Side-chain changes in a minibinder against pyridoxal-5'-phosphate-dependent protein subunit beta

The target is pyridoxal-5'-phosphate-dependent protein subunit beta from Enterobacterales.

Target sequence: MINEMMKVPDGATVAAMLRLEQILGRRPGASTGTNFWGMLQVAKRLRAQGQSAALVTLLCDSGERYPDTYYNPQWVAEQIGDIQAWQRELQ

Starting binder sequence: MEARFPDGGVARFEPDDPGKPPDFLAARVRPDRPAELYVFDYDADEPAVYEILPNGSLRRLAN

Co-folded model of the target and the binder:
Amino acid sequence: MINEMMKVPDGATVAAMLRLEQILGRRPGASTGTNFWGMLQVAKRLRAQGQSAALVTLLCDSGERYPDTYYNPQWVAEQIGDIQAWQRELQ
Amino acid sequence: MEARFPDGGVARFEPDDPGKPPDFLAARVRPDRPAELYVFDYDADEPAVYEILPNGSLRRLAN
Repeated sequence: MINEMMKVPDGATVAAMLRLEQILGRRPGASTGTNFWGMLQVAKRLRAQGQSAALVTLLCDSGERYPDTYYNPQWVAEQIGDIQAWQRELQ
Repeated sequence: MEARFPDGGVARFEPDDPGKPPDFLAARVRPDRPAELYVFDYDADEPAVYEILPNGSLRRLAN
């Protein structure tokens, strides 16, 4: 997968970060959110293509740099917009 | 480094800090069954496992 570039919308990144916070009990960084979203999309595509795979995303970055941006719902609404569609996809 | 899945599958990856085992997520894809997300916490005995549903939703599996 990972040998092709994947463009991930900022709203998908935020939705992924928020879902991972629920799963992990701690806030991941934006790079982790982007990579998580991407991993899930690739996994769905490969499965639909009848392929087997094992995909990995490291949890090495931290959300501490984002409390006023990606983890601020008002900032997200103003700068990114409505992310509910992506959040519903990750439920 | 490698992650070993219960079905015998293996994923290899390069950690950011080779002296410290990382926490990581892994997706295991097999065409004849639902995809699974594994949450590998270095300190946990067993990973938490979620089913990745066709719509992208995650359902926690037992353990």

All structures and effects on binding described here are computed predictions, and none has been measured.

Round 1 introduces V29Y into the starting design, the first incumbent, and the result is a decline in predicted binding. V29, on binder strand 3, packs against target A43, L46, R47 and A53. Tyrosine keeps the backbone hydrogen bond to target A53 but shifts its packing from A43 and A53 toward Q51 and S52, while binder A27 and R28 lose contacts. The ring is probably too large for this site, and valine stays.

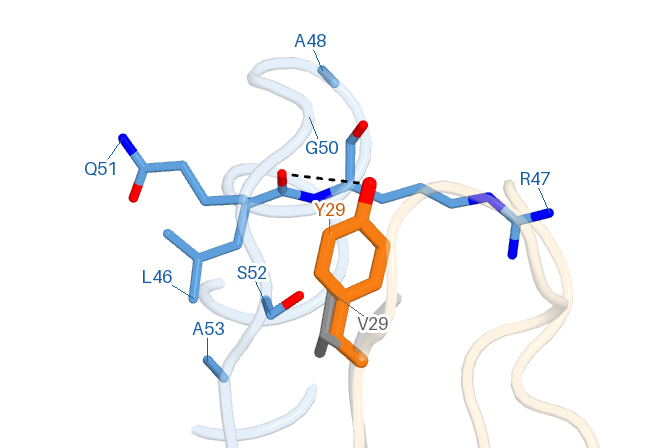
V29Y beside target L46, R47, Q51, S52 and A53, with the old side chain in gray, the new one in orange and target residues in blue. Only one of the repeated predictions is pictured each time, with dashes for its possible hydrogen bonds; the description keeps to bonds found in a majority of the models.

Round 2 compares V29L+Y50E with the incumbent, and the prediction is worse. Leucine still meets target A43, L46 and A53 but exchanges R47 for S52. On binder strand 5, glutamate retains the contact that tyrosine makes with target I23, placing a charge beside a hydrophobic side chain. Either that mismatch or the extra length at position 29 could be responsible, and neither change is kept.

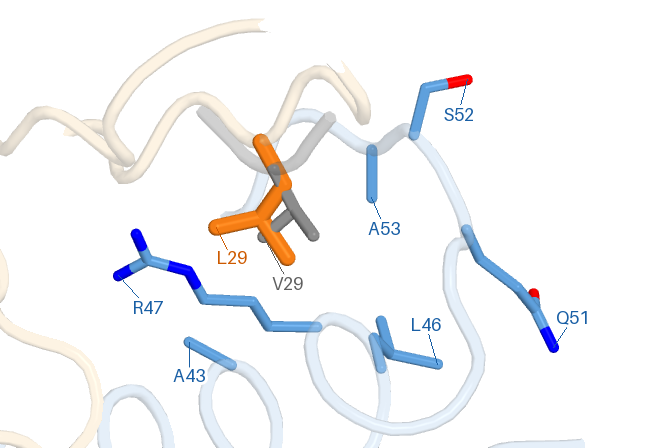
V29L among target A43, L46, R47, S52 and A53.

Round 3 is L25A+A26Y+L37F: a far worse binder by prediction. In the incumbent, L25 on strand 3 sits among target L20, F36, M39 and L59, A26 grazes target L55 and V56, and L37 on strand 4 rests against target F36. The variant cannot be placed reliably, so its contacts are unknown. Removing leucine from a hydrophobic cluster is a plausible cause, as is crowding by either new ring. All three changes are dropped.

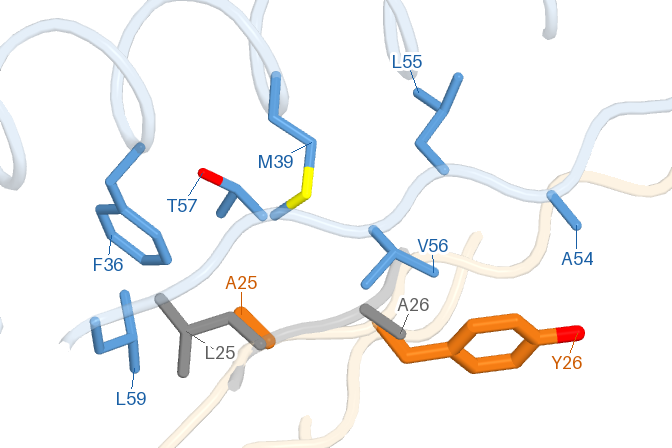
L25A+A26Y with target F36, M39, L55, V56 and L59.

With F24L+V29A in round 4, predicted binding comes out about equal to that of the incumbent. At position 24 on strand 3, leucine covers target V56 and L58 as phenylalanine does. Alanine at position 29 keeps target A43, R47 and the backbone bond to A53, although it no longer reaches L46. Smaller nonpolar residues seem tolerable in this combination, but the incumbent stands.

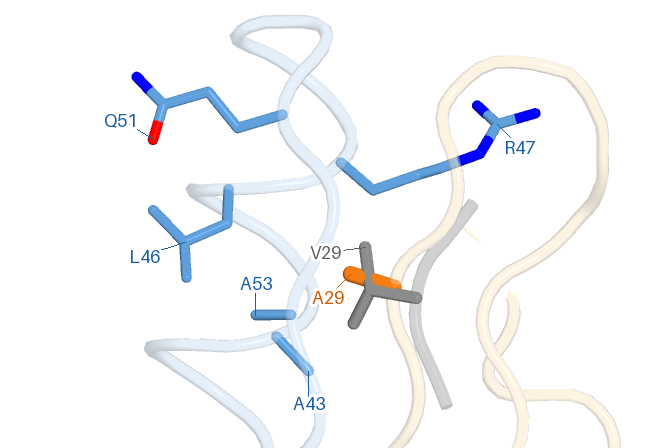
V29A near target A43, L46, R47 and A53.

In the event of A44R, the change in round 5, affinity for the target is expected to increase. A44 lies in a binder loop and has no lasting contact with the target, whereas arginine donates a hydrogen bond to the backbone of target I23. Its length probably lets it span a gap that alanine cannot. Elsewhere, binder D16 gains packing against target L58, while binder F5, A11 and R28 lose contacts. A44R is carried forward.

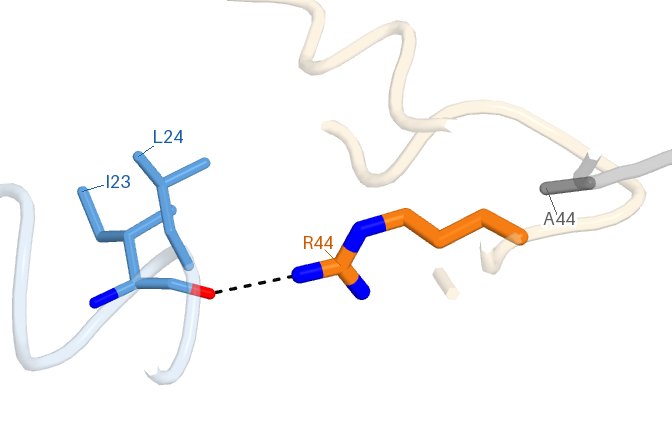
A44R beside target I23 and L24.

Round 6 introduces N55D and yields no appreciable shift in predicted binding. Asparagine and aspartate at this binder loop position both only brush target K44 and E89. The new charge is presumably too loosely engaged to matter, and it is not adopted.

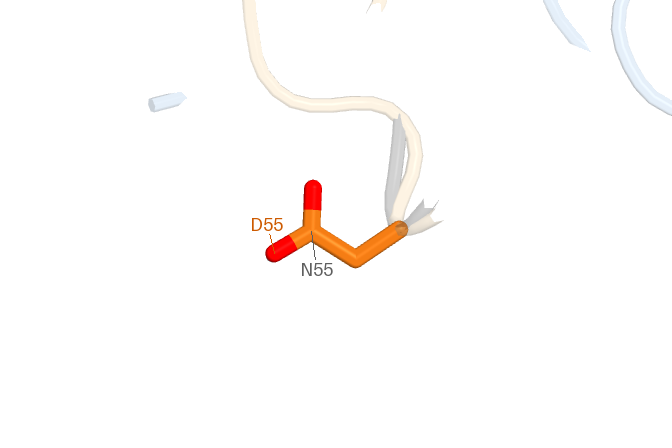
N55D, with no target residue close enough to be drawn.

Round 7 sets Y50V+N55R against the incumbent, and the modelled result is far worse. Valine still touches target I23, but binder V39 loses its own contact with that residue. Arginine remains as peripheral to target K44 and E89 as asparagine. Losing the broad tyrosine ring may loosen the cover over target I23, although the contacts do not fully explain so large a drop. Both changes are discarded.

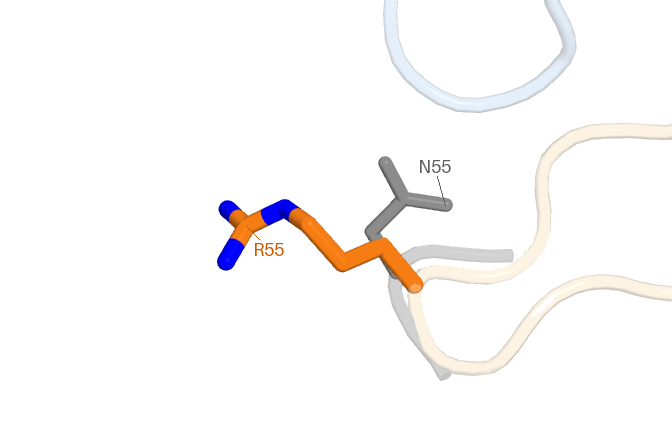
N55R, with no target residue near enough to show.

Round 8 is P22Y+A27W+V29S: a far worse predicted binder. Tyrosine at loop position 22 firms up a marginal contact with target L58 and C60, and tryptophan on strand 3 adds target L40 and A43 to the M39 and L55 that alanine meets. Serine replaces the nonpolar packing of V29 with a hydrogen bond to target R47, and binder R44 loses its bond to target I23. The added bulk may strain the fit, or serine may leave a hydrophobic site poorly filled. The incumbent is retained.

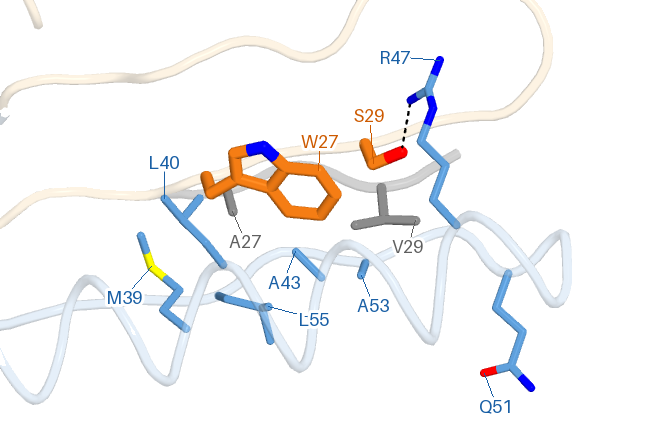
A27W+V29S with target M39, L40, A43, R47 and L55.

With L25Y in round 9, computed binding comes out far weaker than for the incumbent. Tyrosine preserves the backbone bond to target T57 and the contacts with target L20, F36 and L59, but exchanges M39 for L24. Because the change is made alone, the loss can be assigned to this position. The hydrophobic pocket probably accommodates leucine much better than a rigid ring with a polar hydroxyl, and L25 stays.

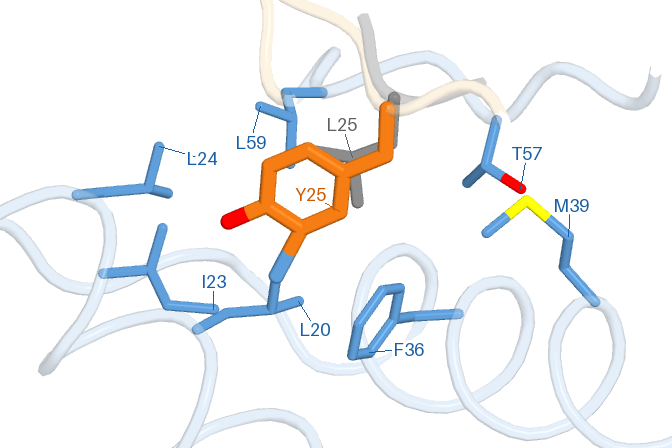
L25Y among target L20, L24, F36, M39, T57 and L59.

Given A26V+Y42H in round 10, affinity is predicted to increase. Position 26 on strand 3 remains in light contact, now with target A54 and L55 instead of L55 and V56, and loop position 42 has no persistent partner before or after. Binder M1, F13 and P22 gain packing, while binder F13 and D16 leave target L58. These contacts offer no clear explanation, though valine's preference for strands may steady the segment that pairs with the target. Both changes enter the incumbent.

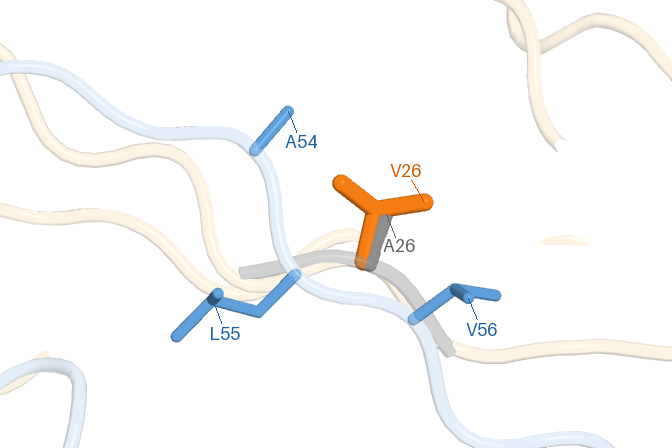
A26V beside target A54, L55 and V56.

Round 11 introduces L58A on binder strand 6, and what follows is a large decline in predicted binding. The backbone at this position still bonds to target R19 but loses its pairing with target Q91, which binder S57 engages instead. Binder V39 and R44 also let go of target I23. Although the clear contacts of binder L58 run through its backbone, its bulk appears to help seat this side of the interface. Leucine is kept.

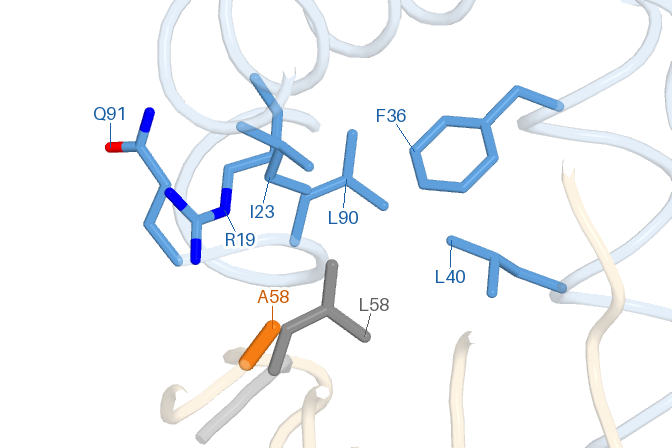
Binder L58A with target R19, I23, F36, L40, L90 and Q91.

In round 12, L37F+V39I+L58M versus the incumbent is predicted to be worse. On strand 4, phenylalanine only skims target I23 and F36, where leucine packs against F36, and isoleucine extends the contact of V39 from target I23 to L24 as well. Methionine lies against target R19, F36 and L90, but the backbone bonds at position 58 disappear, as does the bond from binder R44. The altered side chains may together displace this face of the sheet. None is retained.

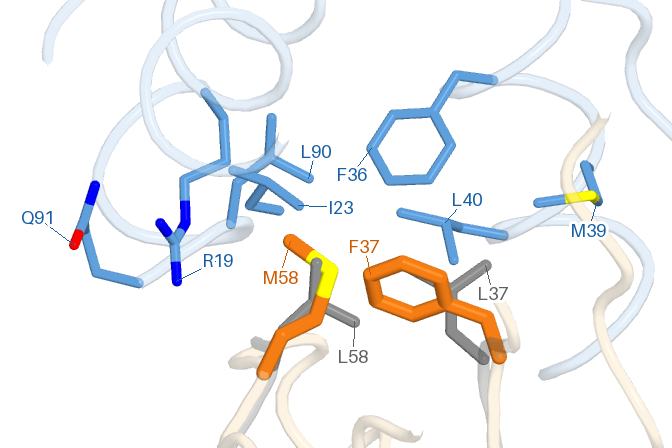
Binder L58M+L37F near target R19, I23, F36 and L90.

Round 13 is F13N+R28E+I52Q: a far worse binder in the prediction. Asparagine gives up the packing of F13, on strand 2, against target A54 and V56. Position 28 on strand 3 reverses charge but stays marginal. On strand 5, glutamine trades the nonpolar contact of I52 with target L40 for a hydrogen bond to its backbone and packing against target K44. Lost hydrophobic cover is a likely cause, though the effects cannot be separated, and the set is rejected.

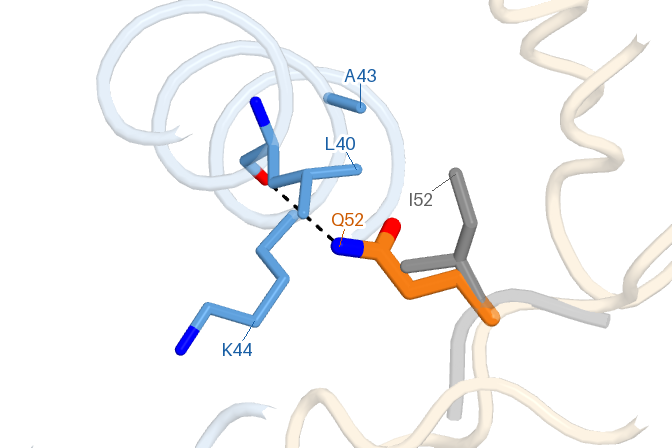
I52Q beside target L40, A43 and K44.

With D16P+D32G in round 14, modelled binding comes out about level with the incumbent. Neither loop aspartate has a stable target contact. Proline gains packing against target L58, while glycine remains uninvolved. Binder M1 loses that same target leucine, and binder F13 and V29 shed some packing, so gains and losses may cancel. The pair is not carried forward.

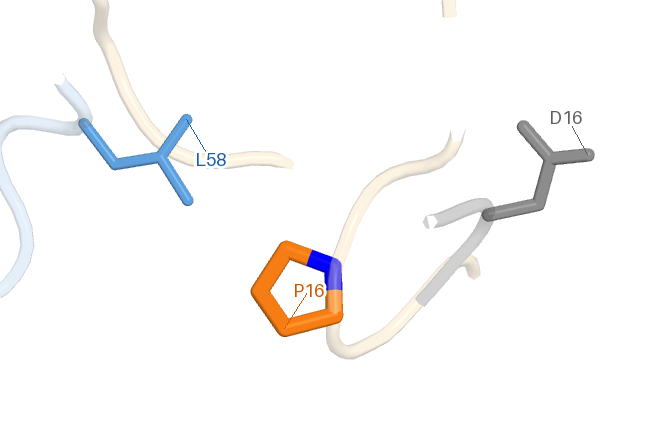
D16P near target L58, with the old binder laid onto the new pose.

In the case of L37F+V39Y in round 15, affinity is expected to decrease. Phenylalanine meets target I23 as well as F36, and tyrosine leaves target I23 for L24 and L59, forming a hydrogen bond to R26. Meanwhile, binder L25 loses packing against target L20 and T57, and binder R44 loses its hydrogen bond. Two rings on strand 4 may crowd the neighbouring L25 site. The incumbent is unchanged.

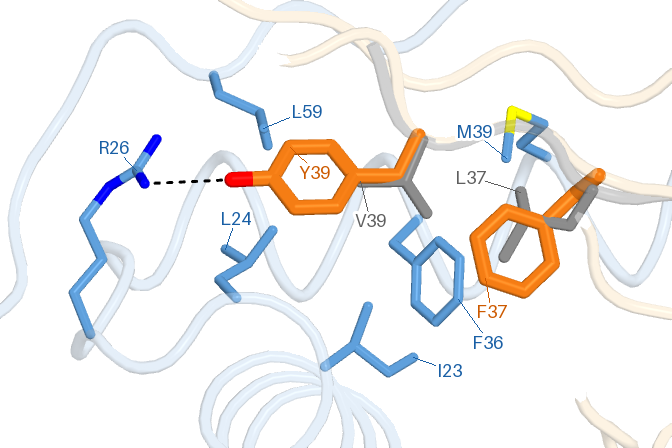
V39Y+L37F with target I23, L24, R26, F36 and L59.

Round 16 introduces P15V+A62P and gives an improvement in predicted binding. Valine at loop position 15 reaches target L58, where proline makes no steady contact. Position 62, near the binder's C terminus, stays unengaged. Binder L25 also picks up target M39, while binder M1 and F13 lose some packing. The new nonpolar contact is a reasonable explanation, although an indirect effect of A62P cannot be excluded. Both changes are kept.

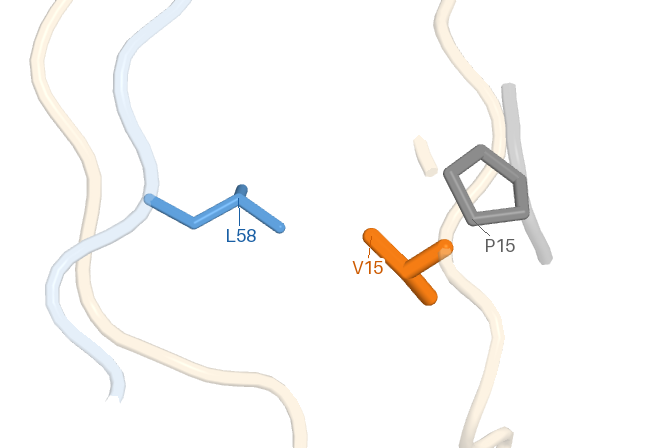
P15V beside target L58.

Round 17 compares F13R+P34H with the incumbent, and the computed outcome is far worse. Arginine scarcely reaches target V56, against which phenylalanine packs, and histidine loses the faint contact of loop residue P34 with target R47. Binder V15, A27 and V29 also lose packing against target L58, L55 and L46, respectively. Together with round 13, this suggests that position 13 needs a hydrophobic residue, though neither round changes it alone. The pair is dropped.

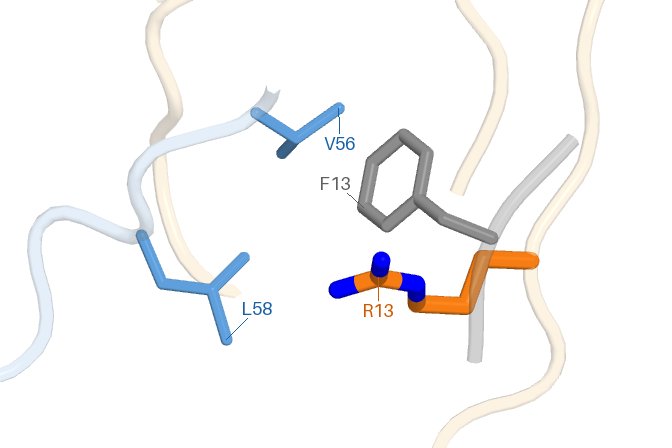
F13R near target V56 and L58, with the old binder laid onto the new pose.

Round 18 is D16P+D41E+N55S: a better predicted binder. All three changes lie in loops. Proline again gains target L58. Glutamate, one methylene longer than the aspartate that only approaches target L24 and R26, forms a salt bridge with R26. Position 55, previously peripheral, bonds through its backbone to target K44, while binder R44 loses its bond to target I23. Since D16P is part of a neutral pair in round 14, the new polar contacts may matter more, but no variant isolates them. All three are kept.

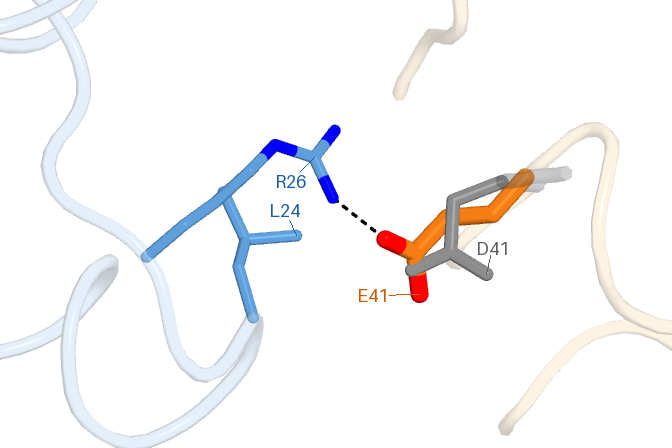
D41E beside target L24 and R26.

The best design overall is that of round 18, which carries P15V+D16P+A26V+D41E+Y42H+A44R+N55S+A62P. It is predicted to bind far better than the starting design, and its interface is modelled with confidence.

Final binder sequence: MEARFPDGGVARFEVPDPGKPPDFLVARVRPDRPAELYVFEHDRDEPAVYEILPSGSLRRLPN

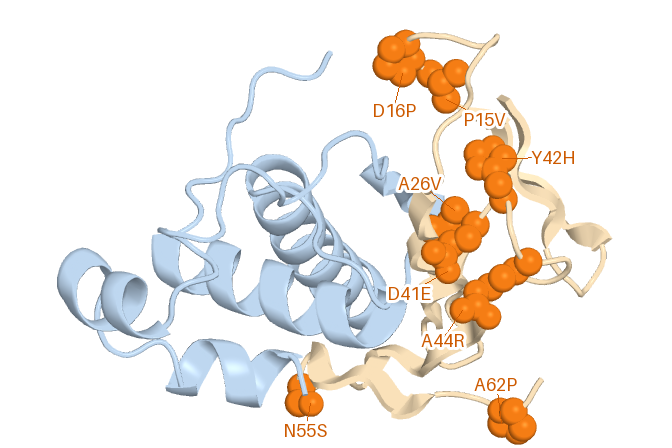
The whole final complex, with the target in pale blue, the binder in pale orange and the side chains that differ from the start as orange spheres.

The predictions favor a binder whose D23, L25, A27 and V29 pair backbone to backbone with target L59, T57, L55 and A53. Along this segment they favor leucine at position 25, in the pocket around target L20, F36 and L59, and a small nonpolar residue at position 29. Hydrophobic side chains at binder positions 13 and 24 cover target V56 and L58, with V15, P16 and P22 adding to the cover of the latter. Against the target helices, the preferred binder retains L37, V39, Y50 and I52, along with L58 and its backbone bonds to target R19 and Q91. At the rim, acidic residues at binder positions 23 and 41 complement target R26, and arginine is favored over alanine at binder position 44, although its hydrogen bond does not persist.

The predictions disfavor tyrosine at binder position 25 or 29 and alanine at binder position 58. Less directly, the combined changes argue against polar residues at binder position 13 and added bulk on strand 4, even where the larger side chains reach more of the target.